# A nanobody against a strand of guanine deaminase

A valine on one strand of bacterial guanine deaminase offers a binder both a nonpolar side chain to lean on and a backbone to hydrogen-bond with. Our nanobody meets this strand and the helices beside it.

Target: MSNTFMQQAIEMAVANVRRGGGPFAALVVKDGIVIASGANQVTRSNDPTAHAEIVAIREACRVLGDFQLPGCEIYTTCEPCPMCLGAIYWARPAAVYYAATHQAAALAGFDDSFIYHEIQHPPDRRAIPMIRTGEESAVLPFEEWSRKPDRRRY

Starting binder: EVQLVESGGGVVQPGRSLRLSCAASGFTISDYNMHWVRQAPGKGLEWIGNILTNGFSFYNPSLKSLVTISRDDSTNTLYLQMNSLRAEDTAIYYCARVSGSDVGKRFKKKGQASWGKGTLVTVSS

The two are predicted to dock like this:
Amino acid sequence: MSNTFMQQAIEMAVANVRRGGGPFAALVVKDGIVIASGANQVTRSNDPTAHAEIVAIREACRVLGDFQLPGCEIYTTCEPCPMCLGAIYWARPAAVYYAATHQAAALAGFDDSFIYHEIQHPPDRRAIPMIRTGEESAVLPFEEWSRKPDRRRY
Amino acid sequence: EVQLVESGGGVVQPGRSLRLSCAASGFTISDYNMHWVRQAPGKGLEWIGNILTNGFSFYNPSLKSLVTISRDDSTNTLYLQMNSLRAEDTAIYYCARVSGSDVGKRFKKKGQASWGKGTLVTVSS
Repeated sequence: MSNTFMQQAIEMAVANVRRGGGPFAALVVKDGIVIASGANQVTRSNDPTAHAEIVAIREACRVLGDFQLPGCEIYTTCEPCPMCLGAIYWARPAAVYYAATHQAAALAGFDDSFIYHEIQHPPDRRAIPMIRTGEESAVLPFEEWSRKPDRRRY
Repeated sequence: EVQLVESGGGVVQPGRSLRLSCAASGFTISDYNMHWVRQAPGKGLEWIGNILTNGFSFYNPSLKSLVTISRDDSTNTLYLQMNSLRAEDTAIYYCARVSGSDVGKRFKKKGQASWGKGTLVTVSS
């Protein structure tokens, strides 16, 4: 049996645990070729955003010279957490394949259920205080953006 | 100027092993994904595999376990190790630095890729 993209990602995730990272890896594939990979680096890099998907997306964009991933497939060993799901939507890949569920990750100590609950609350009801300051000038950056004729929309 | 020079090709008997080299100049090889591609007589280009900037290698499933890609950062050189060679492995072998939208199995767009002139491997008794 040939080794699938998901099987290769799983092998990377296992190897990553042995190297002191979390049990997660992701691949970005374009036209049947892996163009980027990422493994969890949260504790190694002191970066709470360094999930496998984020690392892989950033590298793929660097390789492609693009801020999005058109025509790419993402293979991730575990169902994306809310942070990674948001990053994936901004990257706009053609498809995402995952293997383990977030329940399996939760049993291993990586429980993201609190984030799913928090997203459903308005900002003033969240556990992390999110306070609107009310500046009249808050729209100015968007006005500057709208006036820029060479802006790259995304 | 970016240059890639393949070497190590030649005539080899079936069942033997061969290691090809790709000397890179004008850039640091570990900063880019590097690829090996081959073209058998009368056939299109066939992707063999790559090595990513993080050092992980990925291979065409049909060639997995027969080939290994590695690099030596101190000599700025990419390698392709081929084992148990067969007559169908006769081809011109190219190394390539691929960037932008020309990544993938279709290496037809020269304007965004740097590649060598290739080295011929002939597997014959």

Every structure and effect here comes from computational prediction, with nothing measured. Numbering runs sequentially along each chain, not by an antibody scheme. Each step modifies the parent, the best design so far, and only improvements carry forward.

## CDR2 and CDR3 around the strand

Would the F58N/K105Y variant be preferred over the parent?

Prediction: No, the parent binds far better. Binder Phe58 rests against target Gln8, Leu27, Val34 and Ser37, while Lys105 only grazes target Asp31 and Ile33. The variant cannot be placed reliably. Losing the ring is a plausible cause, but the substitutions are not separated.

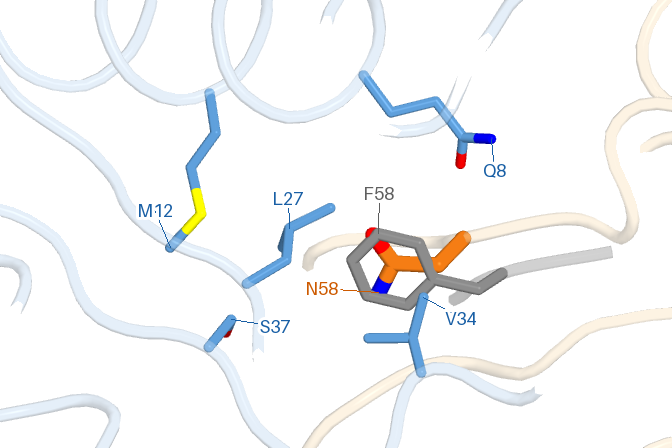
F58N beside target Gln8, Met12, Leu27, Val34 and Ser37, with the old side chain gray, the new one orange and target residues blue. Dashes in these pictures mark polar contacts in a single prediction; only those that persist from model to model count as bonds in the text.

Is predicted binding diminished by S57A?

Prediction: No, it is about the same. Neither serine nor alanine keeps a steady contact from this CDR2 position, so the hydroxyl seems dispensable.

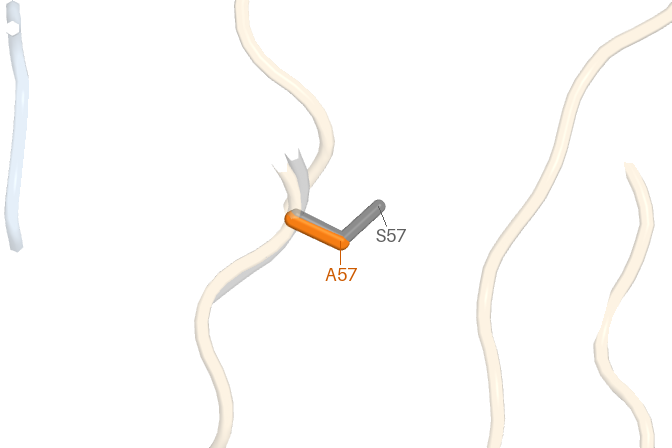
S57A, with no target residue near enough to draw.

Do H35Y and V103L strengthen modelled binding?

Prediction: Yes, and this variant becomes the parent. In CDR3, Leu103 keeps valine's contacts with target Ile35 and Val63 but drops Leu64. In CDR1, Tyr35 only brushes the strand, as histidine does. Binder Trp47 gains target Gly32 and Val34, and binder Phe56 gains target Ala15, while binder Asn33 and Thr53 lose hydrogen bonds. Better nonpolar packing may outweigh those losses, though neither substitution can take sole credit.

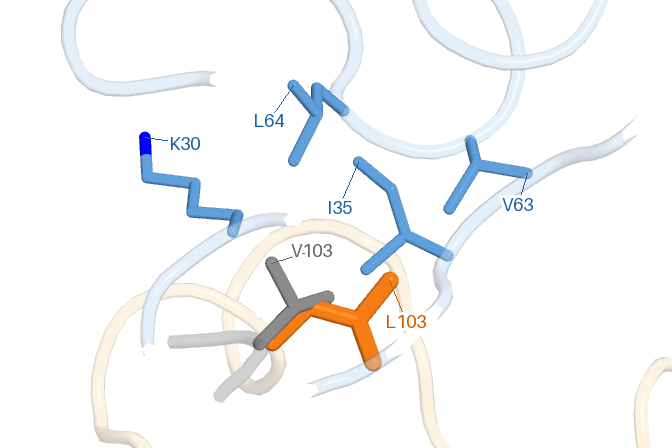
V103L with target Lys30, Ile35, Val63 and Leu64.

How would F58Q with R106Q change engagement?

Prediction: It weakens greatly, leaving no dependable binding mode. Binder Phe58 covers target Met12, Leu27, Val34 and Ser37, and Arg106 forms a salt bridge with target Asp31. Glutamine supplies neither ring nor charge, so either loss could matter.

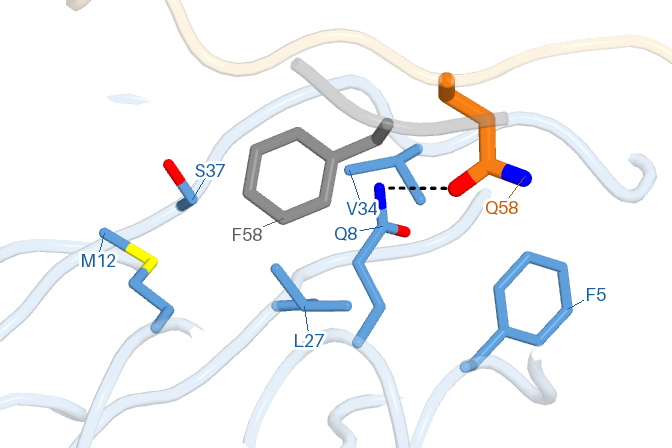
F58Q with target Phe5, Gln8, Met12, Leu27, Val34 and Ser37.

## The strand backbone and its neighbors

Is N50M positive, negative or null for computed affinity?

Prediction: Strongly negative, most likely. Binder Asn50 hydrogen-bonds to the backbone of target Val34. Methionine is longer and lacks the amide, which may explain why no convincing complex forms.

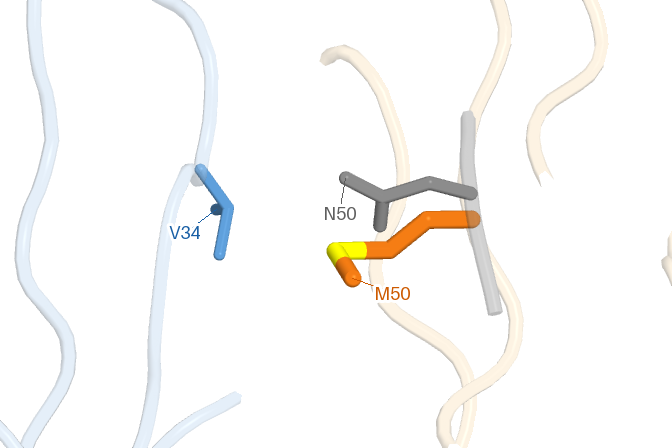
N50M with target Val34.

Is the binder improved by Y35D with F56S?

Prediction: It appears not; binding worsens. Binder Phe56 lies against target Met12, Ala15 and Arg19, whereas serine merely skims target Ser37. Binder Asp35 loses tyrosine's light touch on the strand. Uncovering the helix probably contributes.

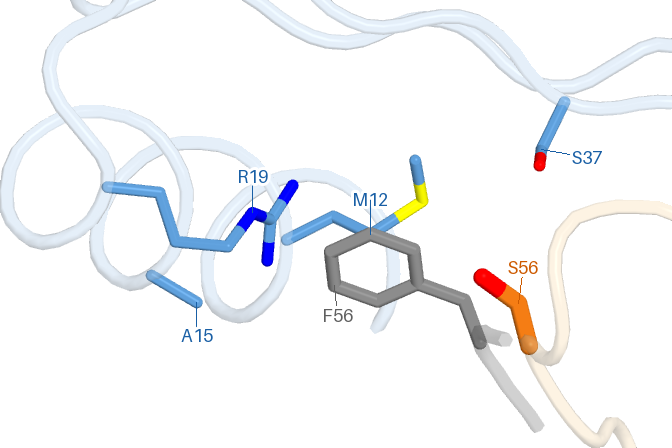
F56S with target Met12, Ala15, Arg19 and Ser37.

Would the N54M/G100Y variant be preferred over the parent?

Prediction: No, the parent binds better. Binder Asn54 hydrogen-bonds to target Ser37, and methionine trades that bond for packing on target Met12 and Ser37, perhaps a poor exchange. Binder Tyr100, despite its bulk, touches target Val63 and Leu64 as faintly as glycine does.

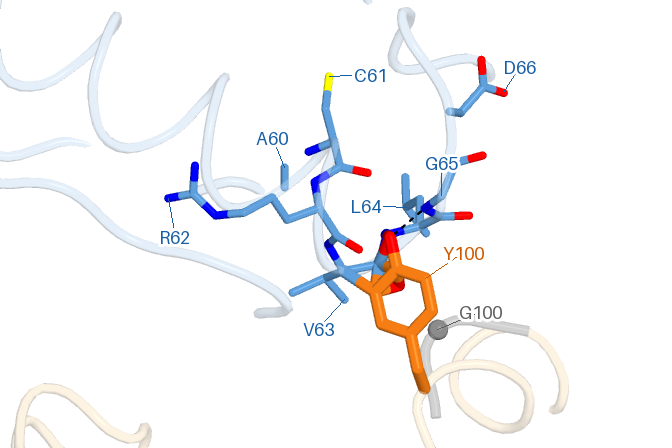
G100Y with the target stretch from Ala60 to Asp66.

Is predicted binding diminished by L52V?

Prediction: Yes, severely. Binder Leu52 sits against target Ala36, and with valine the nanobody has no trustworthy placement. Valine is shorter and branches nearer the backbone, so reach and shape seem to matter as well as greasiness.

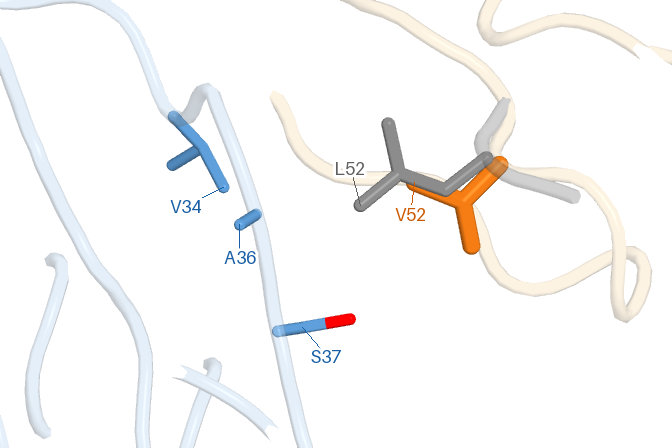
L52V with target Val34, Ala36 and Ser37.

Do N50Y and R106N strengthen modelled binding?

Prediction: No, it gets far weaker, and the docking becomes uncertain. The substitutions remove the amide bonded to target Val34 and the charge paired with target Asp31. Tyrosine may also be too bulky so near the strand.

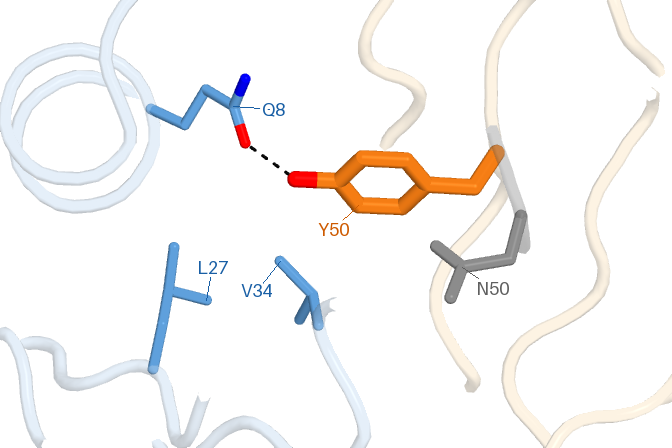
N50Y with target Gln8, Leu27 and Val34.

## The CDR3 side

How would Y35W with L103Y change engagement?

Prediction: It weakens. Binder Trp35 packs against target Ile33, which tyrosine only brushes, and binder Tyr103 adds target Lys30 and Leu64 to leucine's contacts. Meanwhile, framework Trp47 loses target Phe5, Gly32 and Val34. The larger rings may tip the nanobody off that patch.

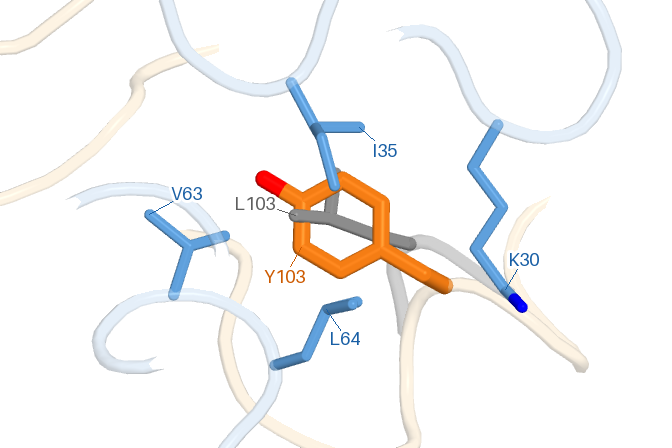
L103Y with target Lys30, Ile35, Val63 and Leu64.

Is R106I positive, negative or null for computed affinity?

Prediction: Positive, most likely, and Ile106 joins the parent. Arginine's salt bridge with target Asp31 disappears, and isoleucine makes no lasting contact, so the contacts do not explain the gain. The bridge looks dispensable, which shifts suspicion toward F58Q and N50Y in the earlier pairs.

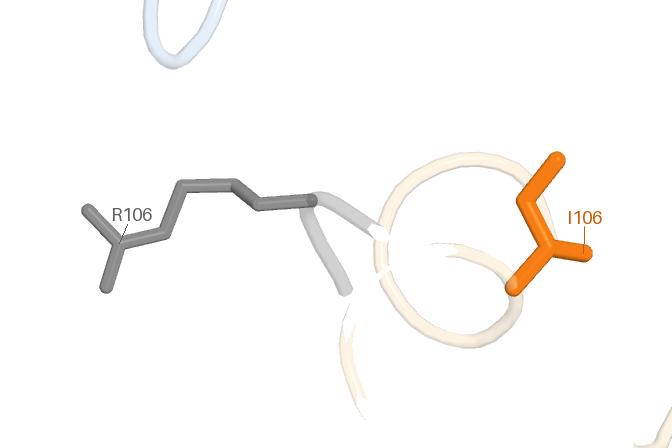
R106I, with the old binder overlaid on the new pose and no target residue near enough to draw.

## CDR2 and the flanking helices

Is the binder improved by F56W?

Prediction: It appears not; binding hardly changes. Tryptophan keeps phenylalanine's contacts with target Met12, Ala15 and Arg19 and adds Glu11. Binder Asn33 regains its hydrogen bond to the backbone of target Ile35, and binder Phe58 shifts from target Met12 to Gln8. Either ring seems to suit this helix.

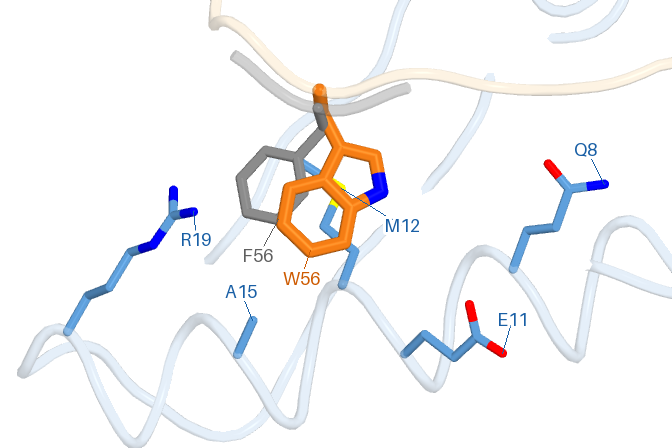
F56W with target Gln8, Glu11, Met12, Ala15 and Arg19.

Would the Y59L/L103H variant be preferred over the parent?

Prediction: No, the parent binds far better. Binder Tyr59 makes a backbone hydrogen bond to target Gln8 that leucine does not keep. Binder His103 leaves target Ile35 for Val63 and Leu64, bonding to the Val63 backbone. Framework Trp47 again loses much of its packing, suggesting a shift that new polar contacts cannot repay.

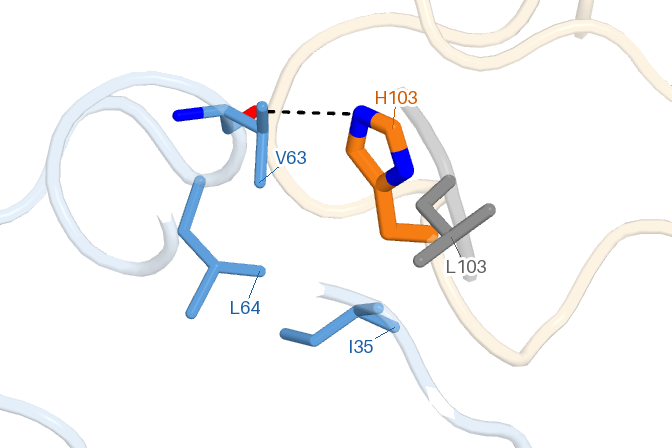
L103H with target Ile35, Val63 and Leu64.

Is predicted binding diminished by L52V with F56D?

Prediction: Yes, sharply. Binder Val52 meets target Ile35 instead of Ala36, and binder Asp56 abandons the helix to hydrogen-bond with target Ser37. A carboxylate is a poor cover for methionine and alanine, but L52V is already very costly alone, so aspartate's share is unclear.

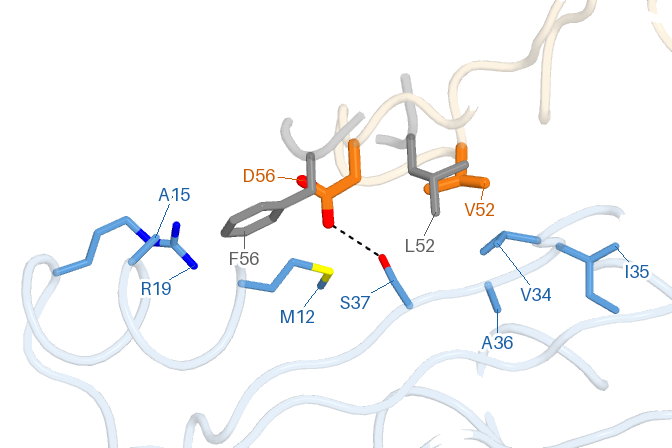
L52V and F56D with target Met12, Ala15, Arg19 and Val34 through Ser37.

Do L52A and N54L strengthen modelled binding?

Prediction: No, it gets weaker. Binder Ala52 gives up target Ala36, and binder Leu54 replaces the bond to target Ser37 with a backbone bond to target Arg19. Binder Tyr35 takes over from Asn50 in bonding to target Val34. That rearrangement may soften the loss, since alanine here fares less badly than valine does.

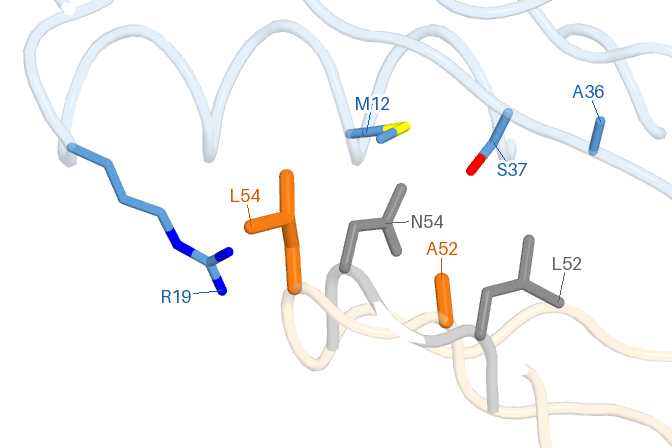
N54L and L52A with target Met12, Arg19, Ala36 and Ser37.

How would F56W with S57A change engagement?

Prediction: It stays essentially unchanged. Binder Trp56 holds target Met12 and Ala15 but not Arg19, and binder Ala57 grazes target Gln8 as serine does. New packing of binder Pro61 on target Thr4 and binder Ile106 on target Ile33 brings no evident benefit.

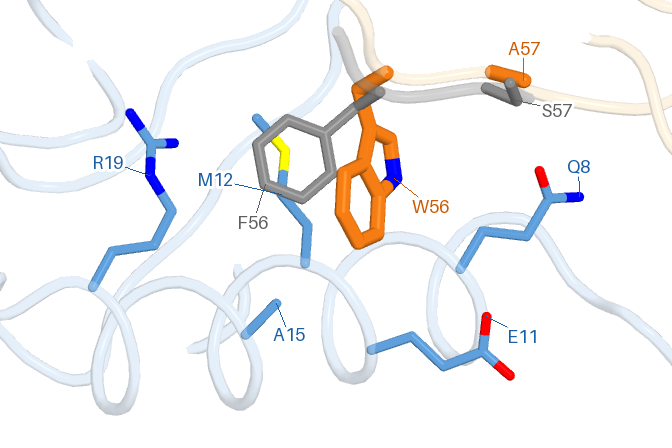
F56W and S57A with target Gln8, Glu11, Met12, Ala15 and Arg19.

Is Y35H with F56W positive, negative or null for computed affinity?

Prediction: Positive, most likely, and both are kept. Binder Trp56 covers target Glu11, Met12 and Ala15, letting go of Arg19, while binder His35 only skims target Ile33. Binder Asn33 and Phe58 change contacts just as with F56W alone. Since that substitution is neutral by itself, restoring histidine appears to make the difference, at least alongside tryptophan. The contacts do not show why.

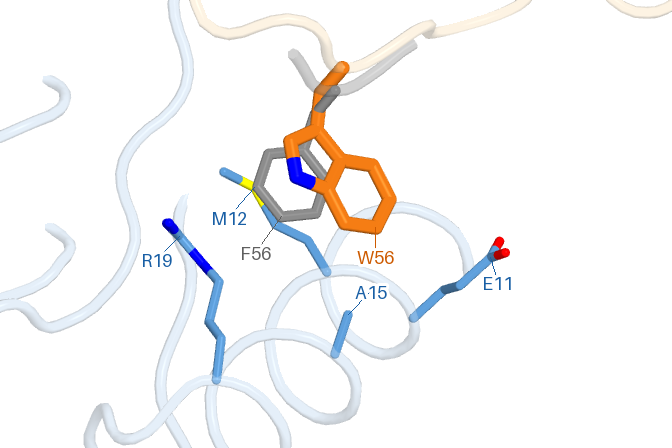
F56W with target Glu11, Met12, Ala15 and Arg19.

## The whole interface

The best design carries F56W, V103L and R106I, with position 35 back to histidine. Its modelled interface is confident, and it is predicted to bind far better than the start.

Final binder: EVQLVESGGGVVQPGRSLRLSCAASGFTISDYNMHWVRQAPGKGLEWIGNILTNGWSFYNPSLKSLVTISRDDSTNTLYLQMNSLRAEDTAIYYCARVSGSDLGKIFKKKGQASWGKGTLVTVSS

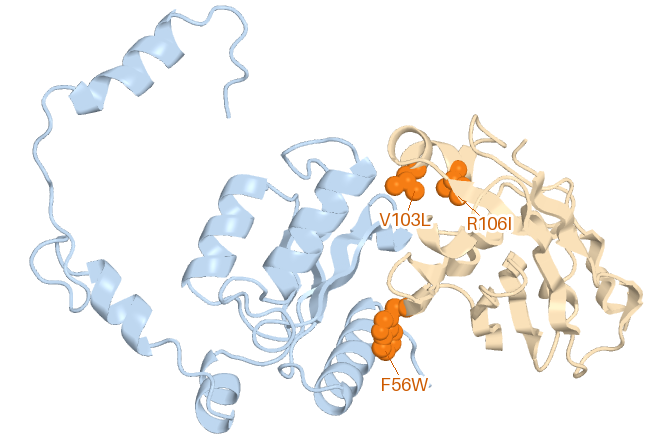
The final complex, with the target pale blue, the binder pale orange and side chains that differ from the start as orange spheres.

The predictions favor an interface carried mainly by CDR2. They prefer small amides at binder positions 50 and 54, bonding to the target's Val34 backbone and Ser37, with leucine at 52 against target Ala36. They also favor phenylalanine at 58 over target Leu27 and Val34, an aromatic ring at 56 over target Met12 and Ala15, and tyrosine at 59 beside target Gln8.

Around that core, the favored binder keeps Trp47 seated, places leucine at 103 against target Ile35, pairs His35 with Trp56, and takes isoleucine over arginine at 106. The clearest substitutions to avoid are N50M and L52V. Evidence from paired substitutions also argues against small or polar replacements for the rings at 56 and 58, nonpolar residues at 54, and rings at 50 or 103.